# Fitting a helical minibinder to a winged helix-turn-helix domain

The surface this binder covers is part helix, part strand and part loop. It belongs to a winged helix-turn-helix domain-containing protein from Pseudomonadota, and its chemistry is mixed. The helices present mostly polar and positively charged side chains. The strands add leucine, valine and tyrosine among more polar groups, and a loop between them offers both nonpolar surface and exposed backbone.

The target sequence: MSANEKAPSPAKVQRPNQIEQANDTKTPSKKKRVLTALIDGQSFNRFEAERQLSDHVLNSTVADLQRLGITIARQLETVPGYRGLPTKVARYWISPEHRERAQLVLGRLR

The binder is a 70-residue miniprotein with three helices, and it starts as: SDEAQREWRKLNRNLDEQNELRHDIVTLPFSDADRAELVRLATAVAAADEPAEFERRLNVLKRAYRRITQ

Structure prediction before any mutation:
């Protein structure tokens, strides 16, 4: 499948072809990005997820994953916030014993 | 369980409300005295160790915010 550059459309002659435009629009969803990172053993608060995963609504994303049957741990922590005013945030992770279930759910996400 | 899910959603709402109030505290044109009060209360919210205390302190901040902005 061809790479997609500014001008080309997927019907270029890299025959065979590649129908590709979809790839330009197939960035993994925020649920997929977040879940993959959590399965890999990373933890995040919302500022880290915004910066590292392009998820601006981590609390909601985690809630959605939990509705799909994944156990996600959380803990409150205090961080410097906007202009240094401290703020409370939740930090999220998946404990090792829950990662197998999370892998199954990941396989079903679009 | 339903109870755990309700507590989880409540905490998420509270975290979101904290963020909205904190943004207003640092960006809106409050008087120096009003901003100092809101900053003190917001700092106490951030220092809470438990979700129930976080919520209690957040409610105090919300009431002060309403009083100051009404």
């Amino acid at each position: 499948m061809s790479a997609n550059e500014k001008a080309p459309s997927p019907a270029k002659v890299q025959r065979p072809n590649q129908i590709e435009q979809a790839n330009d629009t197939k960035t993994p969803s925020k649920k997929k990005r977040v879940l993959t990172a959590l399965i890999d053993g990373q933890s995040f608060n919302r500022f880290e997820a915004e910066r590292q995963l392009s998820d601006h609504v981590l609390n909601s994303t985690v809630a959605d994953l939990q509705r799909l049957g994944i156990t996600i741990a959380r803990q409150l922590e205090t961080v410097p916030g906007y202009r240094g005013l401290p703020t409370k945030v939740a930090r999220y992770w998946i404990s090792p014993e829950h990662r197998e279930r999370a892998q199954l759910v990941l396989g079903r996400l679009r | 369980s339903d109870e755990a899910q309700r507590e989880w959603r409540k905490l998420n709402r509270n975290l979101d409300e904290q963020n909205e109030l904190r943004h207003d505290i640092v960006t809106l044109p409050f008087s120096d005295a009003d901003r100092a009060e809101l900053v003190r209360l917001a700092t106490a919210v951030a220092a809470a160790d438990e979700p129930a205390e976080f919520e209690r302190r957040l409610n105090v901040l919300k009431r002060a915010y309403r009083r100051i902005t009404q």

In each trial, a script makes one mutation in the current lead, the best design up to that point, and only an improvement is carried forward. Nobody has measured binding here: every structure and outcome comes from computational prediction.

## Along the target's strands and loop

Does predicted binding survive Phe54Asn intact? No, it weakens. Phe54, on the binder's third helix, rests against the target's Lys88. Although lysine is charged at its tip, its stem is a run of methylene groups that can pair well with a nonpolar ring. Asparagine is shorter and polar, so it probably covers that stem poorly. The mutant cannot be placed reliably on the target, which leaves its contacts unknown.

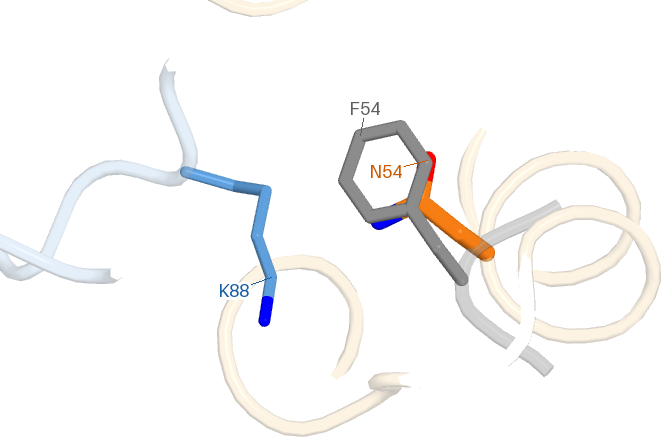
Phe54Asn beside the target's Lys88, with the old side chain in gray, the new one in orange and the target in blue. These views use one predicted model apiece and draw its polar contacts as dashes; the text follows the consensus of the predictions, so the two can differ.

Would Ala42Leu make the modelled binding worse or better? Neither. Ala42, on the second helix, sits against Leu85 in the target's loop, while the larger leucine only grazes that residue. A bigger hydrophobic side chain generally pays off when it points into space it can fill, and this one makes no closer contact. The current lead keeps its alanine.

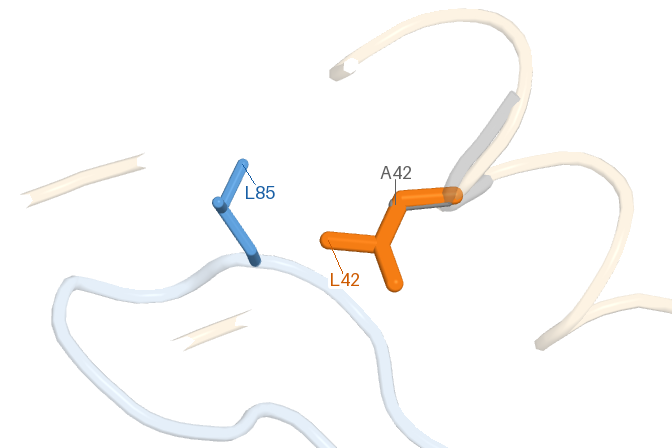
Ala42Leu and the target's Leu85.

Is the binder improved by Leu11Ala? It appears not; predicted binding worsens. Leu11, on the first helix, lies against the target's strand residues Arg74 and Leu76, where it can meet the arginine's stem and another leucine. Alanine suits a helix well but offers only a methyl group. No dependable bound arrangement emerges for the mutant, so lost packing is a likely explanation rather than an observed one.

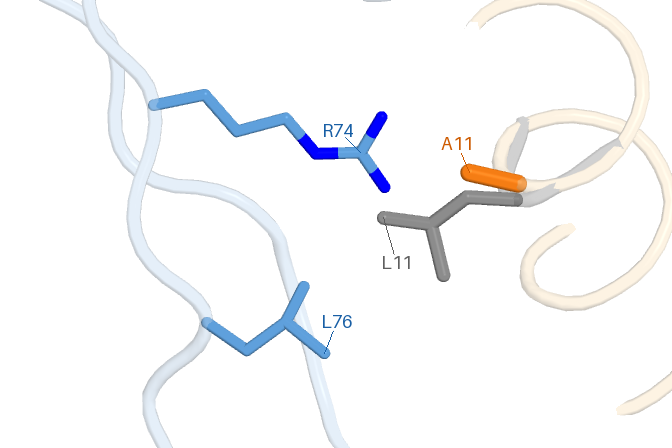
Leu11Ala next to the target's Arg74 and Leu76.

With Phe54Gln, would the binder be expected to hold the target more firmly? No, far less firmly. Glutamine reaches further than asparagine, but it too puts a polar amide where the ring meets the target's Lys88. Extra length evidently does not make up for the loss of nonpolar surface. The modelled complex is too uncertain to show why glutamine fares the worse of the two.

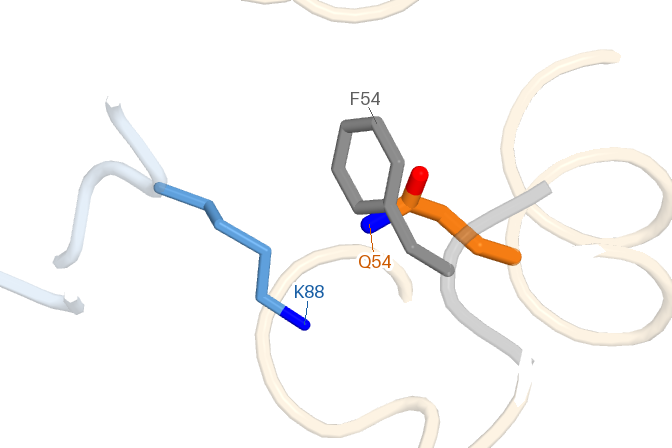
Phe54Gln shown with the target's Lys88.

Does binding come through Ala46His intact in the prediction? No, it weakens sharply. Ala46, on the second helix, tucks against the target's Pro86 and Thr87 and takes part in backbone hydrogen bonds with Thr78 and Lys88. Such bonds require the chains to approach closely, leaving little room for a side chain. Histidine's ring plausibly crowds the junction, though there is no trustworthy placement of the mutant to confirm it.

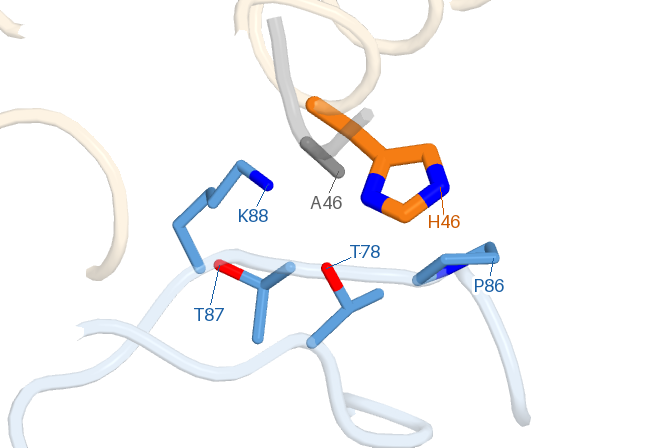
Ala46His among the target's Thr78, Pro86, Thr87 and Lys88.

## The near end of the first helix and the binder's loop

Would Arg9Asp be predicted to make binding worse or better? Neither better nor worse. Arg9, on the first helix, has no lasting contact with the target, whereas aspartate reverses the charge and forms a salt bridge with the target's Arg67. Charged groups give up favorable contact with water when they pair, which may be why the new bridge brings no net gain. The mutation is left behind.

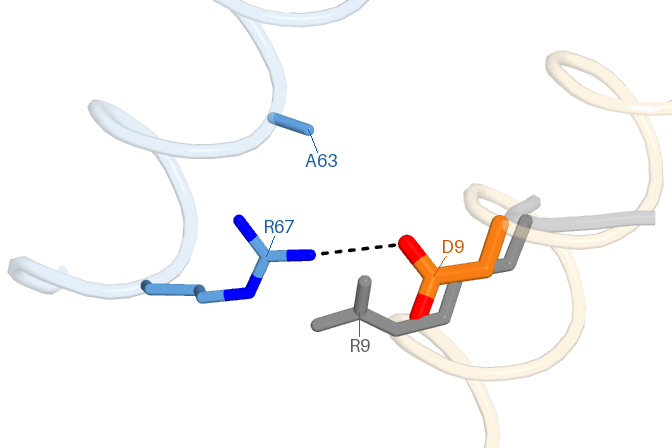
Arg9Asp with the target's Ala63 and Arg67.

Does Leu11Pro improve the binder? It appears not; computed binding gets worse. Like alanine, proline removes the side chain that reaches the target's Arg74 and Leu76. It also lacks the backbone NH that a helix uses for hydrogen bonding, so it may distort the first helix. The mutant's position on the target is unresolved, but lost leucine packing would account for both results at this site.

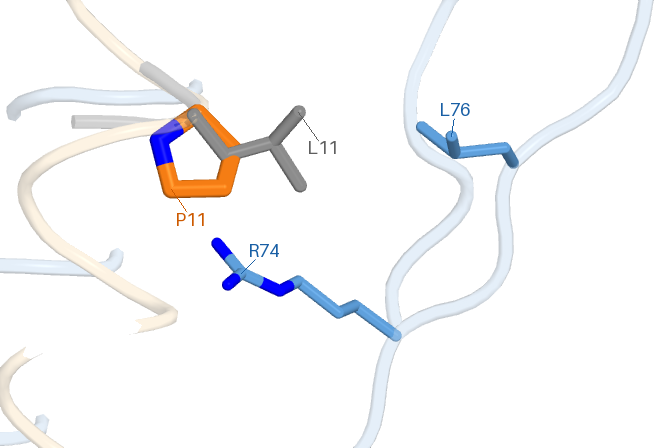
Leu11Pro, with the variant laid onto the earlier design's pose, near the target's Arg74 and Leu76.

Would Ala48Ile give the binder a firmer predicted hold? No, about as firm as before. Ala48 lies in the loop between the second and third helices and has a backbone hydrogen bond with the target's Lys88. Isoleucine only brushes that lysine. Meanwhile the binder's Asp49 gains a salt bridge to it, and the binder's Pro51 loses contact with the target's Leu76. These changes may roughly cancel, and alanine stays.

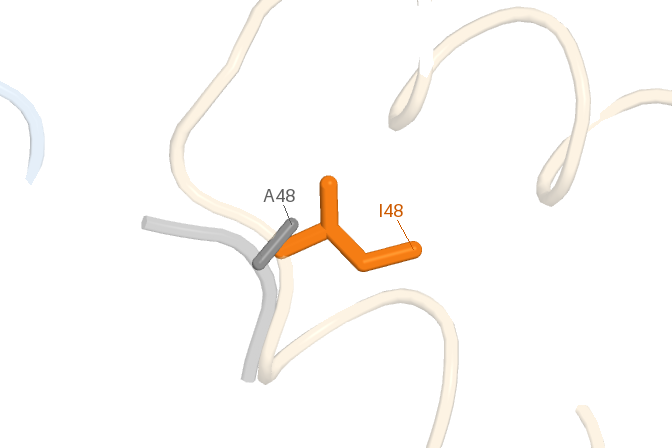
Ala48Ile, with no target residue close enough to be drawn.

## The middle of the first helix and the start of the third

Does modelled binding survive Asn19Thr? Yes, intact, though with no gain. Asn19, on the first helix, forms a hydrogen bond with Arg46 on a target helix. Threonine hardly reaches that arginine, and the binder's Leu15 also loses its contact with the target's Lys88. Since these losses cost so little, the original hydrogen bond probably contributes little. The starting design remains the current lead.

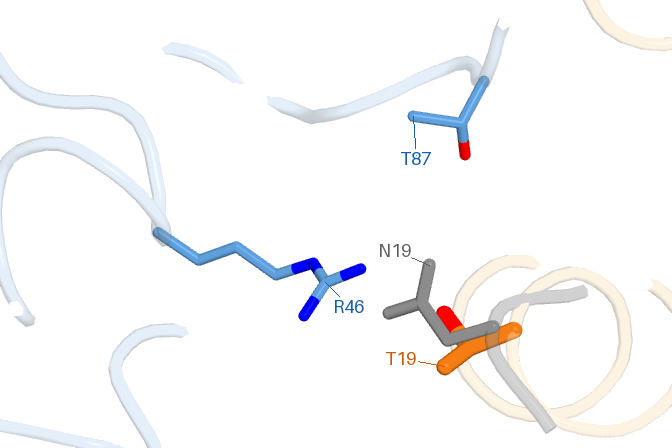
Asn19Thr alongside the target's Arg46 and Thr87.

Would Pro51Met make this a worse or a better binder in the prediction? Worse. Pro51 sits at the start of the third helix, against the target's Leu76. Methionine is also nonpolar, but it is long and flexible where proline is compact and rigid. Proline often fits well in a helix's first turn, so it may be setting the local shape as well as touching the target. The mutant yields no reliable complex in which to check this.

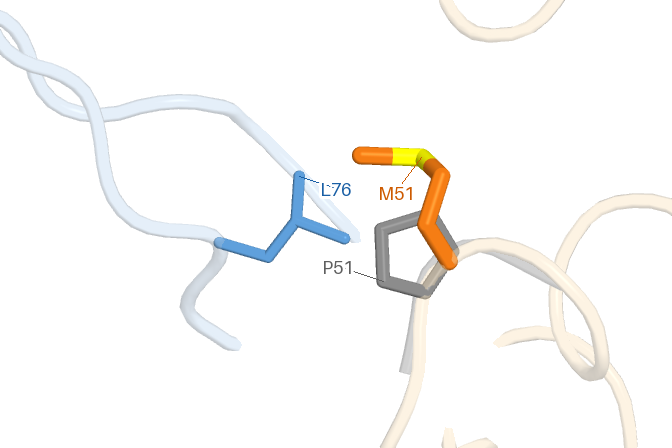
Pro51Met beside the target's Leu76.

Is the design improved by Leu15Tyr? It appears not; predicted binding becomes much worse. Leu15, midway along the first helix, lies against the target's strand residues Lys88 and Val89. Tyrosine brings a longer, rigid ring and a hydroxyl that needs water or another partner. It may simply not fit between helix and strand, although the prediction does not settle on how this mutant would sit.

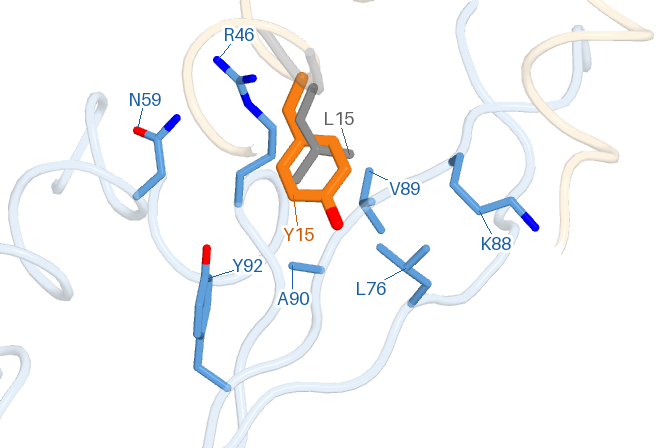
Leu15Tyr with the target's Arg46, Asn59, Leu76, Lys88, Val89, Ala90 and Tyr92.

With Phe54Leu, would the modelled binder hold on more firmly? No, about as firmly as before. Leucine keeps the packing against the target's Lys88, and elsewhere the binder's Asp16 picks up a salt bridge with the target's Arg46. Set beside the two amides tried here, this suggests that position 54 needs a sizeable nonpolar side chain but not necessarily an aromatic one. The current lead keeps Phe54.

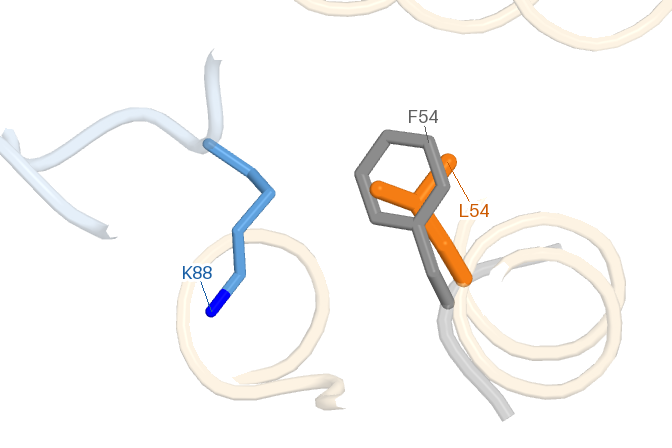
Phe54Leu next to the target's Lys88.

## The far half of the first helix

Does predicted binding withstand Ile25Val? Yes, it is essentially unchanged. Ile25, late in the first helix, makes only glancing contact with the target's Leu85. Valine, despite being a carbon smaller, settles against that leucine. The closer contact brings no clear benefit, so the mutation is not kept.

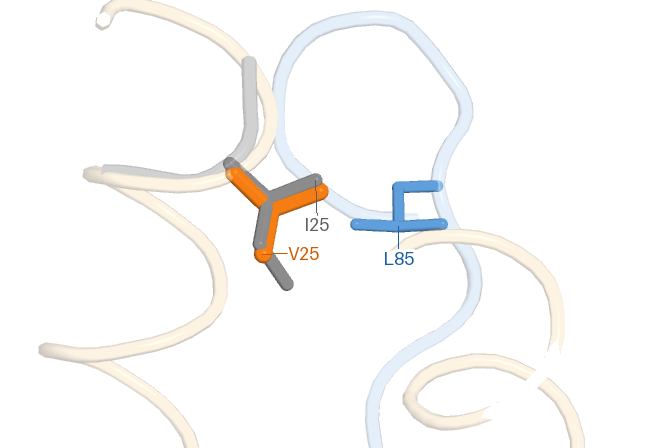
Ile25Val near the target's Leu85, with the old binder laid onto the new pose.

Would Asn19Gln make the computed binding worse or better? Better. Where asparagine forms a hydrogen bond with the target's Arg46, glutamine lies against that arginine and bonds to the target's Thr87 instead. It carries the same amide on a stem one methylene longer. That reach seems to be what matters, since neither asparagine nor the short threonine makes the link to Thr87. The Asn19Gln design becomes the current lead.

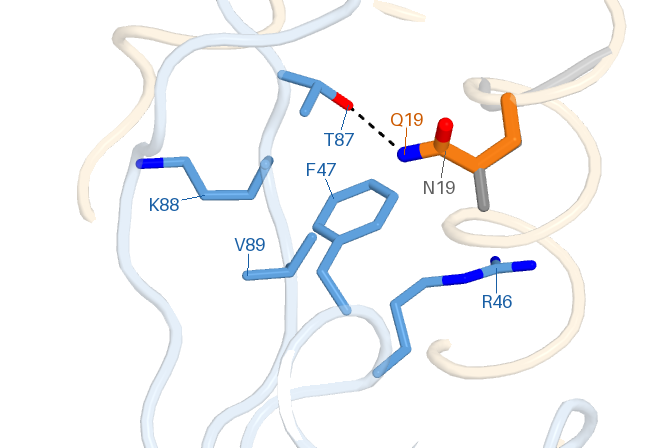
Asn19Gln with the target's Arg46, Phe47, Thr87, Lys88 and Val89, the old binder laid onto the new pose.

## Either side of the binder's loop

Is this new lead improved by Ala46Val? It appears not; predicted binding worsens. Valine still touches the target's Pro86 and Thr87 and retains the backbone hydrogen bond with Lys88, but the bond with Thr78 gives way to simple packing. Further off, the binder's Trp8 loses its hydrogen bond to the target's Gln66. With valine harmful and the larger histidine very harmful, position 46 looks like a tight spot best left small.

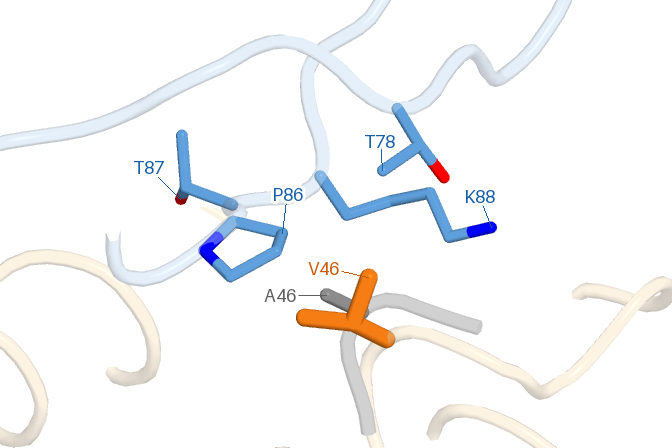
Ala46Val among the target's Thr78, Pro86, Thr87 and Lys88.

Would Pro51Arg be expected to tighten the binder's hold? No, it loosens it. The compact ring that meets the target's Leu76 is replaced by a long, positively charged chain, and the bound arrangement becomes uncertain. Repulsion from the target's nearby Arg74 is conceivable. But uncharged methionine also does harm here, so the loss of proline's shape and rigidity is the simpler inference. Pro51 stays.

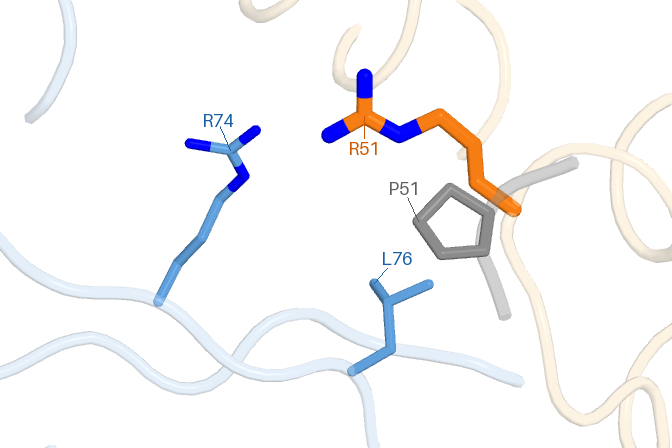
Pro51Arg with the target's Arg74 and Leu76.

## Where the target's helices meet its strands

Does modelled binding survive Trp8Gln intact? Yes, and it improves greatly. In the current lead, Trp8 on the first helix spreads across the target's Val62, Ala63, Gln66, Arg74 and Tyr92, with a hydrogen bond to Gln66 and a backbone one with Arg74. Glutamine rests against just Ala63 and Gln66, but forms hydrogen bonds with Gln66, Arg74 and Tyr92. Its amide can both donate and accept, whereas tryptophan's ring NH only donates, so it probably matches this polar patch better.

Contacts shift along the helix too. The binder's Gln5 now meets the target's Arg67, and its Asn12 bonds to the backbone of the target's Asn59, while its Leu15 comes away from the target's Leu76, Lys88 and Val89. Some of the gain may therefore come from the helix sitting differently. Trp8Gln joins Asn19Gln in the current lead.

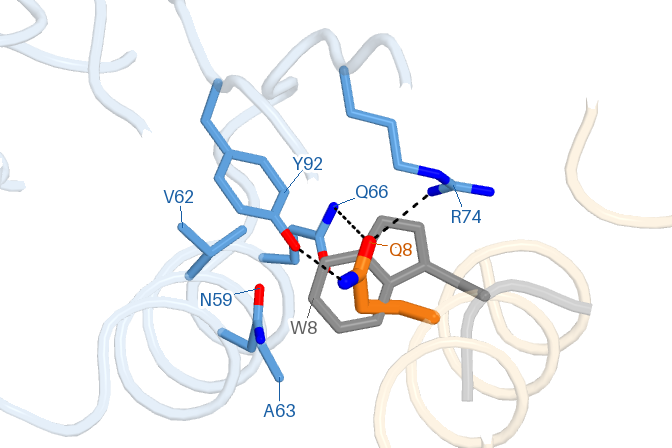
Trp8Gln with the target's Asn59, Val62, Ala63, Gln66, Arg74 and Tyr92.

## The binder's loop beside the target's Lys88

Would Ala48Phe make predicted binding worse or better? Much worse. The loop keeps its backbone hydrogen bond with the target's Lys88, the new ring finds nothing on the target to lean on, and the binder's Ala42 loses contact with the target's Leu85. Those changes do not explain so large a drop. Isoleucine is tolerated here in the starting design, so the cause may be specific to the ring or to the altered lead. The mutation is dropped.

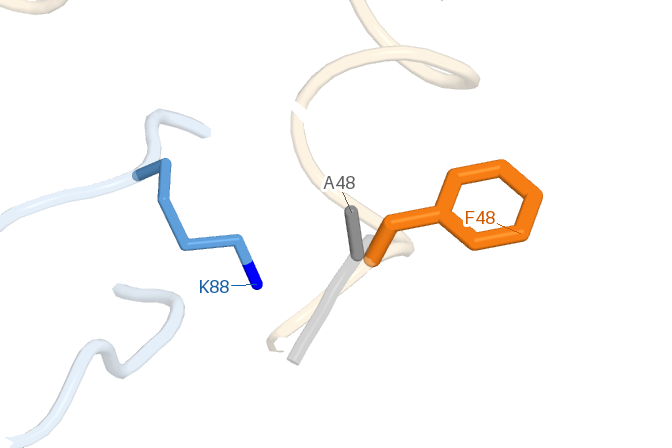
Ala48Phe beside the target's Lys88.

## The whole interface

The best design carries Trp8Gln and Asn19Gln. It is predicted to bind far better than the starting design, and its interface is modelled with confidence.

Its sequence: SDEAQREQRKLNRNLDEQQELRHDIVTLPFSDADRAELVRLATAVAAADEPAEFERRLNVLKRAYRRITQ

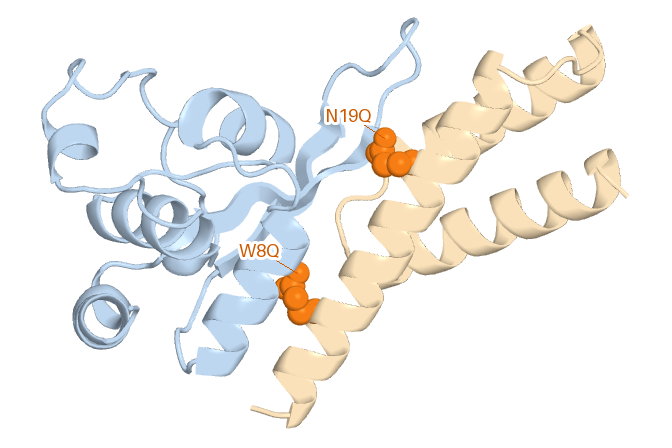
The final complex, with the target in pale blue, the binder in pale orange and the side chains changed by Trp8Gln and Asn19Gln as orange spheres.

## What this target wants from a binder

Along the binder's first helix, the predictions favor polar side chains with the reach to form hydrogen bonds. Glutamine at position 8 engages the target's Gln66, Arg74 and Tyr92, and glutamine at 19 reaches its Thr87. The binder's Asn12, Gln18 and Arg22 also bond to the target's backbone, though no trial tests their importance.

Against the target's Leu76 and the stems of its Arg74 and Lys88, the predictions favor nonpolar shapes: leucine at binder position 11, proline at 51, and phenylalanine or leucine at 54. At position 46, where the chains run close together, they favor alanine.

They argue against polar amides at 54, alanine or proline at 11, long flexible chains at 51 and extra bulk at 46, as well as tyrosine at 15 and phenylalanine at 48. An added salt bridge at 9 or a bigger nonpolar group at 42 makes no clear difference. On this surface, the modelled gains come from placing amides within reach of polar partners while keeping the close-fitting positions compact.